User: The target is a thioesterase domain-containing protein from Pezizomycotina.

Target sequence: MSPKMVDEAGEILRILGRDWRELVAGSEGYLTDEKRAGLHRHNIVWGEQDSMGHVNNVMYVRFAESARCNWILNYSQHLDPTHQRQWRELLTSRGIGLILKSITVDFKFPMTWPDRISVYHKLRSRPDEATESLVLDVLIISELRQRPAARCLEESVVYDYRTAKKSTLEPFMLHQLRNTFDLQEAAKKESHAKVQHIEQRVRHLETQTWDRPDAKEDFGSAQVP

Starting minibinder: GADIIRQMLKDYALFPKVFDNPGPFNDEELISAAKLIAESILERFEEAKENGKTPKGKSQARKALDKIIKIAEKFGDDELKELAEEAKEAVSQ

A model of the two together, with the target as the first chain:
Amino acid sequence: MSPKMVDEAGEILRILGRDWRELVAGSEGYLTDEKRAGLHRHNIVWGEQDSMGHVNNVMYVRFAESARCNWILNYSQHLDPTHQRQWRELLTSRGIGLILKSITVDFKFPMTWPDRISVYHKLRSRPDEATESLVLDVLIISELRQRPAARCLEESVVYDYRTAKKSTLEPFMLHQLRNTFDLQEAAKKESHAKVQHIEQRVRHLETQTWDRPDAKEDFGSAQVP
Amino acid sequence: GADIIRQMLKDYALFPKVFDNPGPFNDEELISAAKLIAESILERFEEAKENGKTPKGKSQARKALDKIIKIAEKFGDDELKELAEEAKEAVSQ
């Protein structure tokens, strides 16, 4: 095994260790920046488990809800602070707000304490002036296992509590959410290309044979390298 | 994501050698890479057990996990240590 092969493997692992959230979630269009994430490395507590020894299924709905609220509050705090009050109002019944109409949870594996989670939301489609609901994809990632533990699909209806009717988004909100969608599409392309490049480097490393005429199975063999 | 690590894990021979010389990693990168490898080993061996198969590279996988446990101990990362011990158990069946 050459020093160059060990150096290449080390570099690949370092990139994966640094960028794994972007590579796992960003390739699907999730924005993983901490100022956009709903939850980042949120602790699982022992009491969230049930008698089966795993995080109870209802907790995944709670994680998605908490992350959704934080995802919205990120516009208030970080992304569009000029409209701070109006973004916060979305989480209340005082004006234009959001009502969760439905949530579907697809459980990938049971999480156990101890662990942490990161939770990302993304817009399923680019909103327009006629949009009356937000359809959000949710990715709940186990920080310990570094992979999706659950996926959710959420529909939240835009509602005007003052008129008691469905409504559309304010123009400034629509602007911000359209920008978010455009960033999601860009991140998907960039992350997907990065994943493909890393895969090519790994495949080259696996089949690296220019110094060995018959080494196609000898790469990383059991017991002795 | 997970498929990348599976490709690298075919024979496991590189991982012990990479972890012997971790100088290029910063601490966060090292801990994160160790988690990726430990999880990938665990998943591969559990999946193989469910299918009645025995993966290649038990000795190198165990050696990588021993080094990962030392990394976890160095940084006081009990979660990583528990994951790596679970993976070692899966390797041993």

Advisor: Every structure and effect here comes from computational prediction, with nothing measured in a lab.

User: The first step mutates the binder with Val18His and Glu82Leu. Val18 rests on the target's Ala9, Gly10 and Leu13, and Glu82 grazes its Pro114. What happens to binding?

Advisor: Predicted binding becomes much weaker. His18 hydrogen-bonds to the target backbone at Val6 and Gly10, Leu82 meets Pro114, and the binder shifts. Histidine may be too bulky for this shallow helical surface.

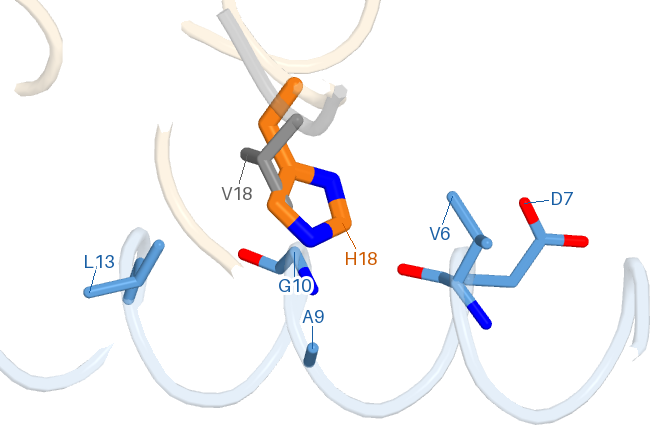
Val18His near target Val6, Gly10 and Leu13, with the old side chain gray, the new one orange and target residues blue. These views use one predicted model apiece and draw its polar contacts as dashes; the text counts only contacts that most of the models share.

User: Predict complex formation with Ala13Gly and Val18Tyr. Binder Ala13 skims target Met1 and Gly220.

Advisor: It is predicted to be strongly disfavoured. Gly13 has no steady partner, and Tyr18 loses target Ala9. Again a ring at 18 displaces the binder, suggesting limited room.

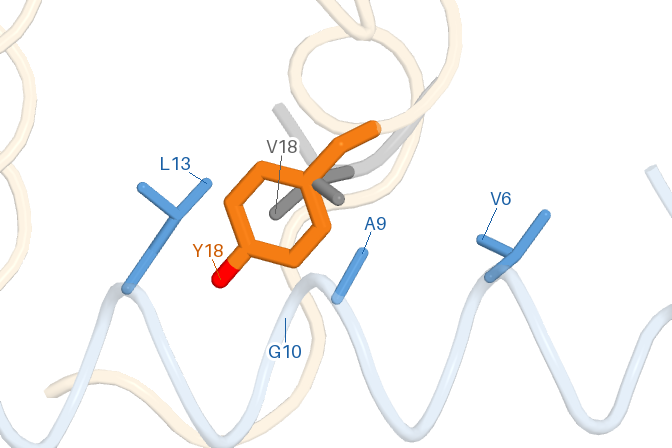
Val18Tyr beside target Ala9, Gly10 and Leu13.

User: Any benefit from Met8Trp and Glu29Gln? Met8 touches target Val202, while Glu29 contacts Arg18 and salt-bridges Arg14.

Advisor: None; the pair is a predicted liability. Trp8 reaches the target's Ala9, Ile12, Leu13 and Leu205, but Gln29 forfeits the salt bridge and the binder moves, which may outweigh the added contact.

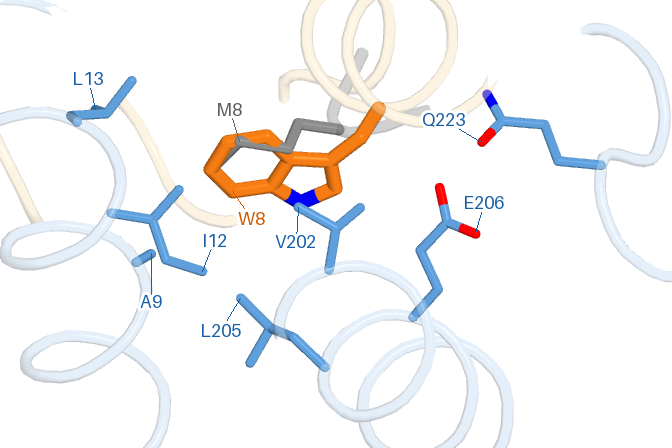
Met8Trp among target Ile12, Leu13, Val202 and Leu205.

User: Do Met8Ala and Glu82Lys, replacing the residues by target Val202 and Pro114, improve on the parent?

Advisor: No, they are a predicted setback. Ala8 keeps Val202, and Lys82 hydrogen-bonds to target Thr112 and nearby backbone. Alanine may bury too little greasy surface.

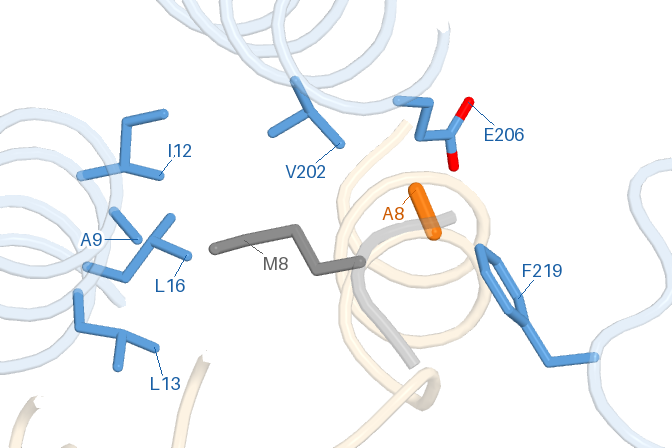
Met8Ala near target Val202.

User: What do Phe15Trp and Gly57Gln do to binding? Phe15 lies against target Leu13, and Gly57 brushes Ala222.

Advisor: Predicted binding becomes stronger, making this the parent. The binder resettles with Trp15 against target Ala9, Ile12 and Val202, while Gln57 has no lasting contact. The larger ring plausibly bridges two target helices, though its effect isn't isolated.

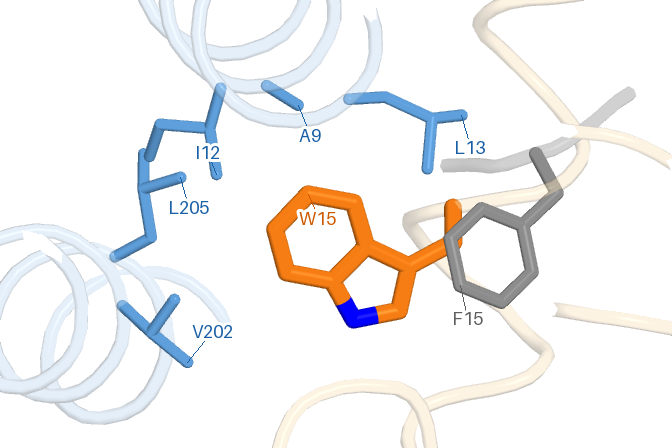
Phe15Trp among target Ala9, Ile12 and Val202.

User: How would Trp15Met and Ser32His affect complex formation? Trp15 spans those helices, and Ser32 hydrogen-bonds to target Trp20, Gln146 and the Gly17 backbone.

Advisor: The prediction strongly disfavours it. Met15 touches only target Leu13, and His32 loses the Gly17 bond while keeping the others. Giving up the ring's bridge probably matters.

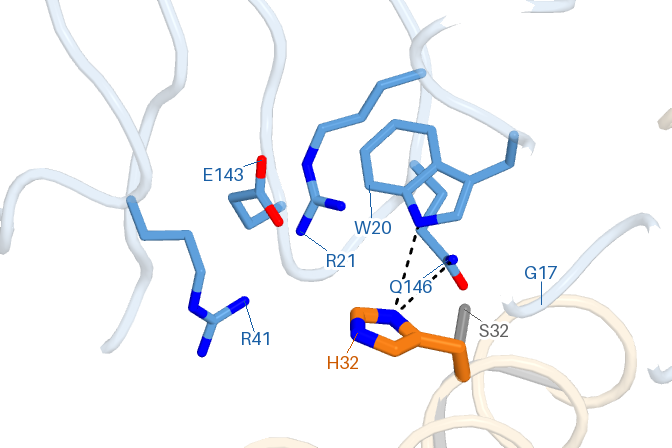
Ser32His near target Gly17, Trp20 and Gln146.

User: Is anything gained from Met8Phe and Phe25Lys? Met8 now contacts target Ile198, Glu199 and Val202, and Phe25 covers Leu13 and Arg14.

Advisor: No, a large loss is predicted. Phe8 moves toward target Ala9, Ile12 and Leu16, possibly crowding the binder's Trp15. Lys25 abandons Leu13 and puts positive charge beside Arg14.

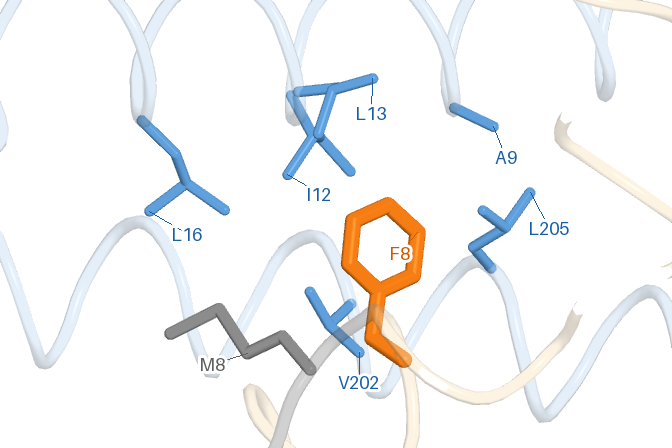
Met8Phe near target Ile12, Leu16 and Val202, with the old binder overlaid on the new pose.

User: Do Met8Glu and Gly52Ala beat the parent? Met8 has those same neighbours, and Gly52 has no steady contact.

Advisor: No, they are predicted to fall behind. Glu8 salt-bridges target Arg203 but sits near Glu206, and Ala52 stays unengaged. A carboxylate likely suits this partly hydrophobic spot poorly.

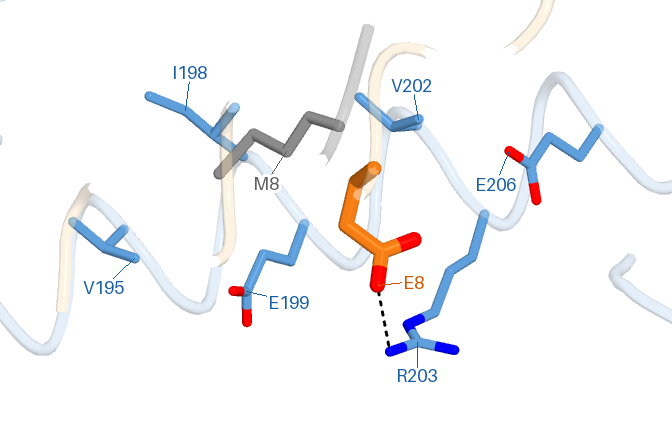
Met8Glu near target Val202, Arg203 and Glu206.

User: What follows from Ile5Gln and Trp15Asn? Ile5 touches target Leu16 and Trp20, and Trp15 touches Ala9, Ile12 and Val202.

Advisor: Computed binding weakens sharply. Gln5 retains only target Trp20, and Asn15 reaches only Met1. Polar replacements probably leave the hydrophobic face poorly covered.

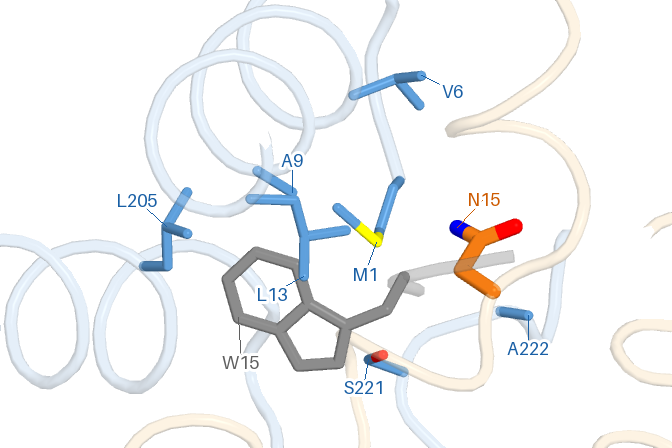
Trp15Asn near target Met1, Ala9 and Leu13.

User: Predict the effect of Asp11Asn and Ser32Asn. Asp11 grazes target Thr209 and Trp210, while Ser32 bonds to Gly17, Trp20 and Gln146.

Advisor: Complex formation is predicted to be favoured, and this becomes the parent. Asn11 hydrogen-bonds to target Thr209, bonds to Glu206 through its backbone and leans on Trp210. Asn32 keeps the Gly17 bond and rests against Trp20. Removing charge near Glu206 may help, but either mutation could be responsible.

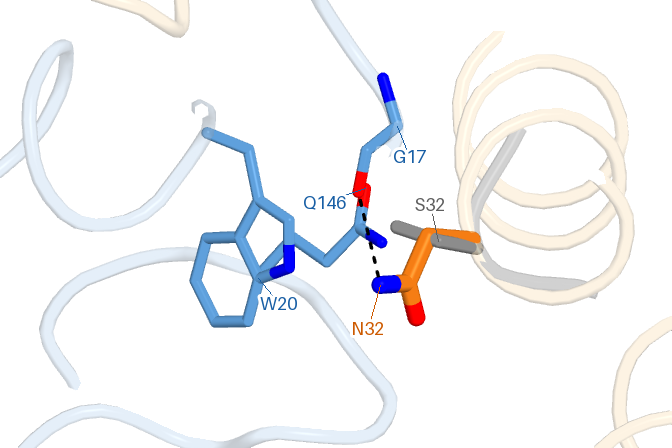
Ser32Asn beside target Gly17, Trp20 and Gln146.

User: Any benefit from Ala2Val and Asn26Thr? Ala2 touches target Val24, and Asn26 has no regular partner.

Advisor: Neither benefit nor harm is predicted, so the parent stays. Val2 adds target Leu23, perhaps too peripheral to matter, and Thr26 remains free.

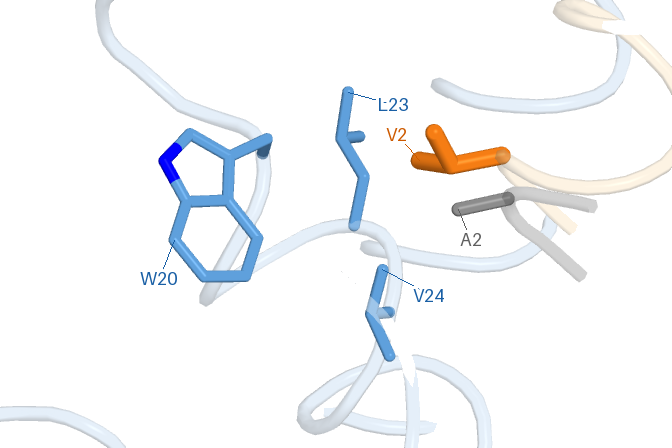
Ala2Val near target Leu23 and Val24.

User: Are Pro24Asp and Ala33Val an improvement? Pro24's backbone bonds to target Arg14, and Ala33 sits on Leu13.

Advisor: No, the variant is predicted to be worse. Both contacts survive, so they don't explain it. The binder shifts, perhaps to accommodate the branched valine.

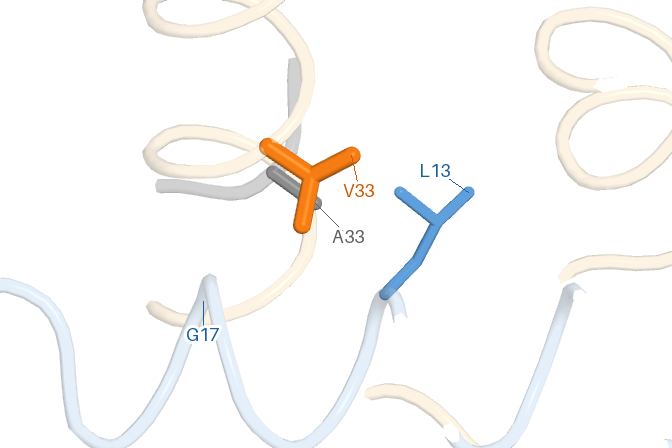
Ala33Val beside target Leu13 and Gly17.

User: How does binding respond to Leu9Phe and Pro24Gly? Leu9 touches target Val202, and Pro24 has that Arg14 bond.

Advisor: Predicted binding is essentially unchanged. Phe9 adds target Leu13 and Leu16, while Gly24 loses the bond. The effects may cancel, or both may be small.

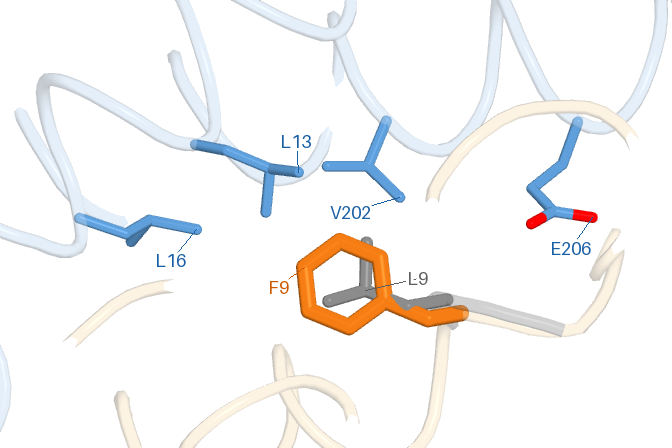
Leu9Phe near target Leu13, Leu16 and Val202.

User: Would Glu79Tyr and Leu80Asn favour the complex? Glu79 touches target Pro114 near Asp115, and Leu80 skims Leu144.

Advisor: They are predicted to disfavour it. Tyr79 spreads across target Pro114, Asp115 and Arg116, and Asn80 still skims Leu144. These contacts don't explain the loss; removing leucine might destabilize the binder itself.

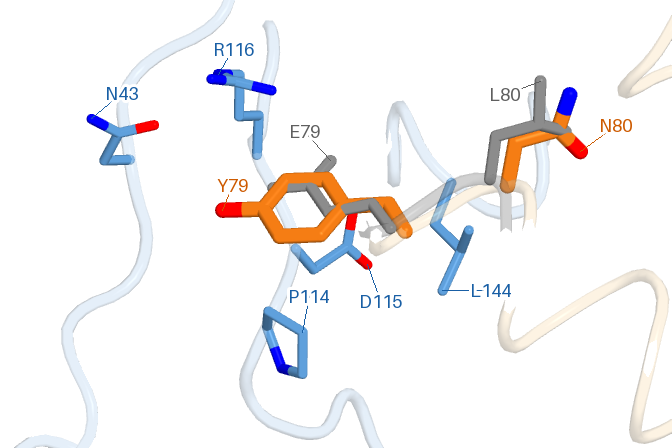
Glu79Tyr and Leu80Asn near target Pro114, Arg116 and Leu144.

User: Do Glu28Arg and Glu82Ser help? Glu28 salt-bridges target Arg21, and Glu82 touches Pro114.

Advisor: They are predicted to neither help nor hurt. Both contacts vanish, while binder Glu79 pairs with target Arg116. The lost contacts seem dispensable, or compensated.

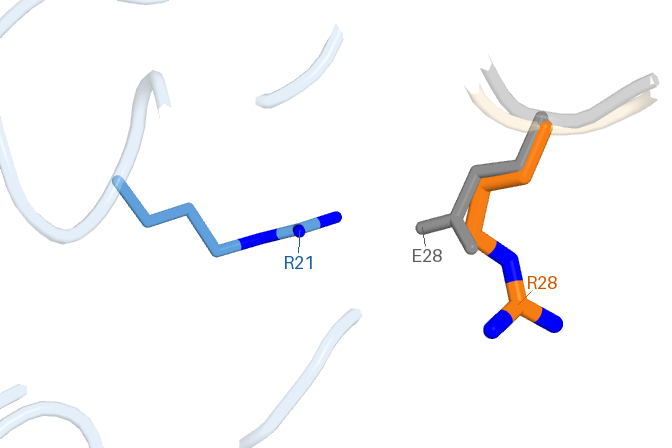
Glu28Arg near target Arg21.

User: Do Lys10Val and Leu14Arg improve on the parent? Lys10's backbone bonds to target Glu206, and Leu14 nestles among Met1, Val6, Ala9 and Leu205.

Advisor: No, they are a large predicted setback. Val10 loses the bond, Arg14 finds no stable partner, and the binder shifts. That hydrophobic patch probably cannot accommodate a charge.

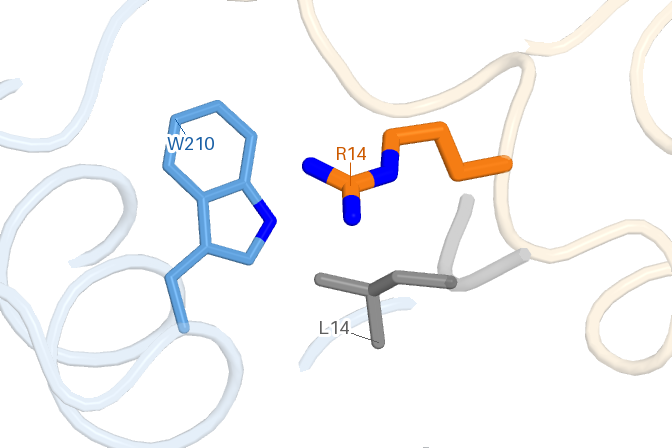
Leu14Arg with target Trp210, the old binder overlaid on the new pose.

User: What is the consequence of Leu9Phe with Asn11Ser? Leu9 touches target Val202, and Asn11 engages Glu206, Thr209 and Trp210.

Advisor: Predicted binding stays about level. Phe9 adds target Ile12 and Leu16, while Ser11 merely brushes Trp210. Asparagine's hydrogen bonds may be inessential, or offset by the extra packing.

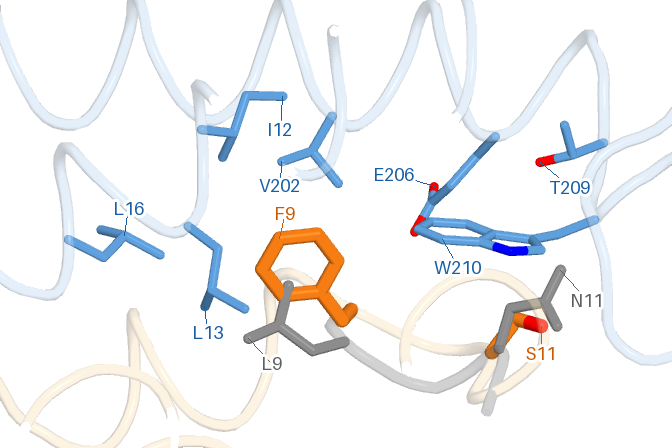
Leu9Phe and Asn11Ser near target Leu16, Val202 and Trp210.

User: Predict the outcome of Met8Ile and Asn11Asp. Met8 contacts target Glu199, Val202 and Arg203, and Asn11 has those same bonds.

Advisor: Complex formation is predicted to be disfavoured. Ile8 shifts toward target Leu16 and Ile198, and Asp11 loses the hydrogen bonds. Since serine was tolerated, the negative charge may be at fault, or isoleucine's branching.

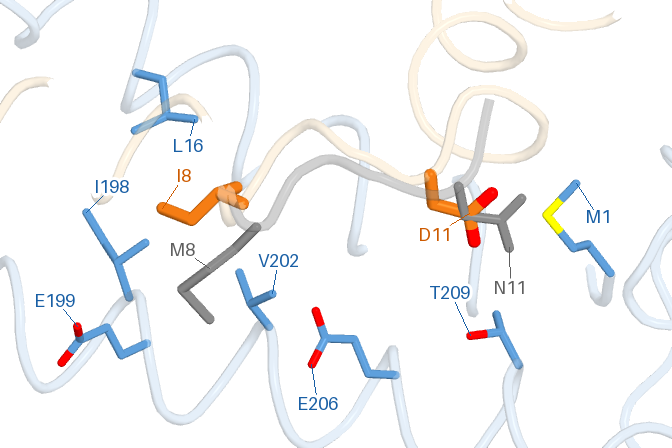
Met8Ile and Asn11Asp near target Ile198, Val202, Glu206 and Thr209.

User: Which design is best overall?

Advisor: The current parent, carrying Asp11Asn, Phe15Trp, Ser32Asn and Gly57Gln. It is predicted to bind better than the start, with a confidently modelled interface.

Final sequence: GADIIRQMLKNYALWPKVFDNPGPFNDEELINAAKLIAESILERFEEAKENGKTPKQKSQARKALDKIIKIAEKFGDDELKELAEEAKEAVSQ

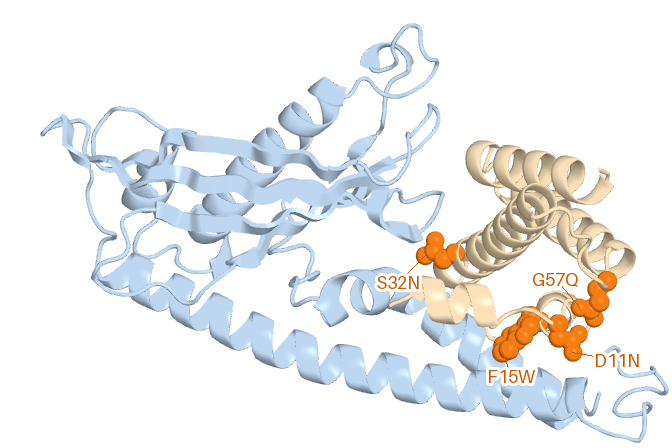
The final complex, with the target pale blue, the binder pale orange and changed side chains as orange spheres.

User: What does this target want from a binder?

Advisor: The predictions favor hydrophobic cover for the target face formed by Ala9, Ile12, Leu13, Leu16, Val202 and Leu205. On the binder, that means tryptophan at 15, leucine at 14, a compact valine at 18, flexible methionine at 8, and Ile5, Phe25 and a small Ala33 alongside. Position 9 accepts leucine or phenylalanine.

At the edges, they favor small, neutral polar residues at binder positions 11 and 32. Binder Glu29, Glu39, Glu43 and Glu86 complement target Arg14, Arg145 and Arg147, though the last three glutamates were never varied.

They argue against rings at 18, charges at 8, 11, 14 or 25, and shrinking Trp15. Mutations always came in pairs, so these preferences are inferences, and added contacts alone often brought no predicted gain.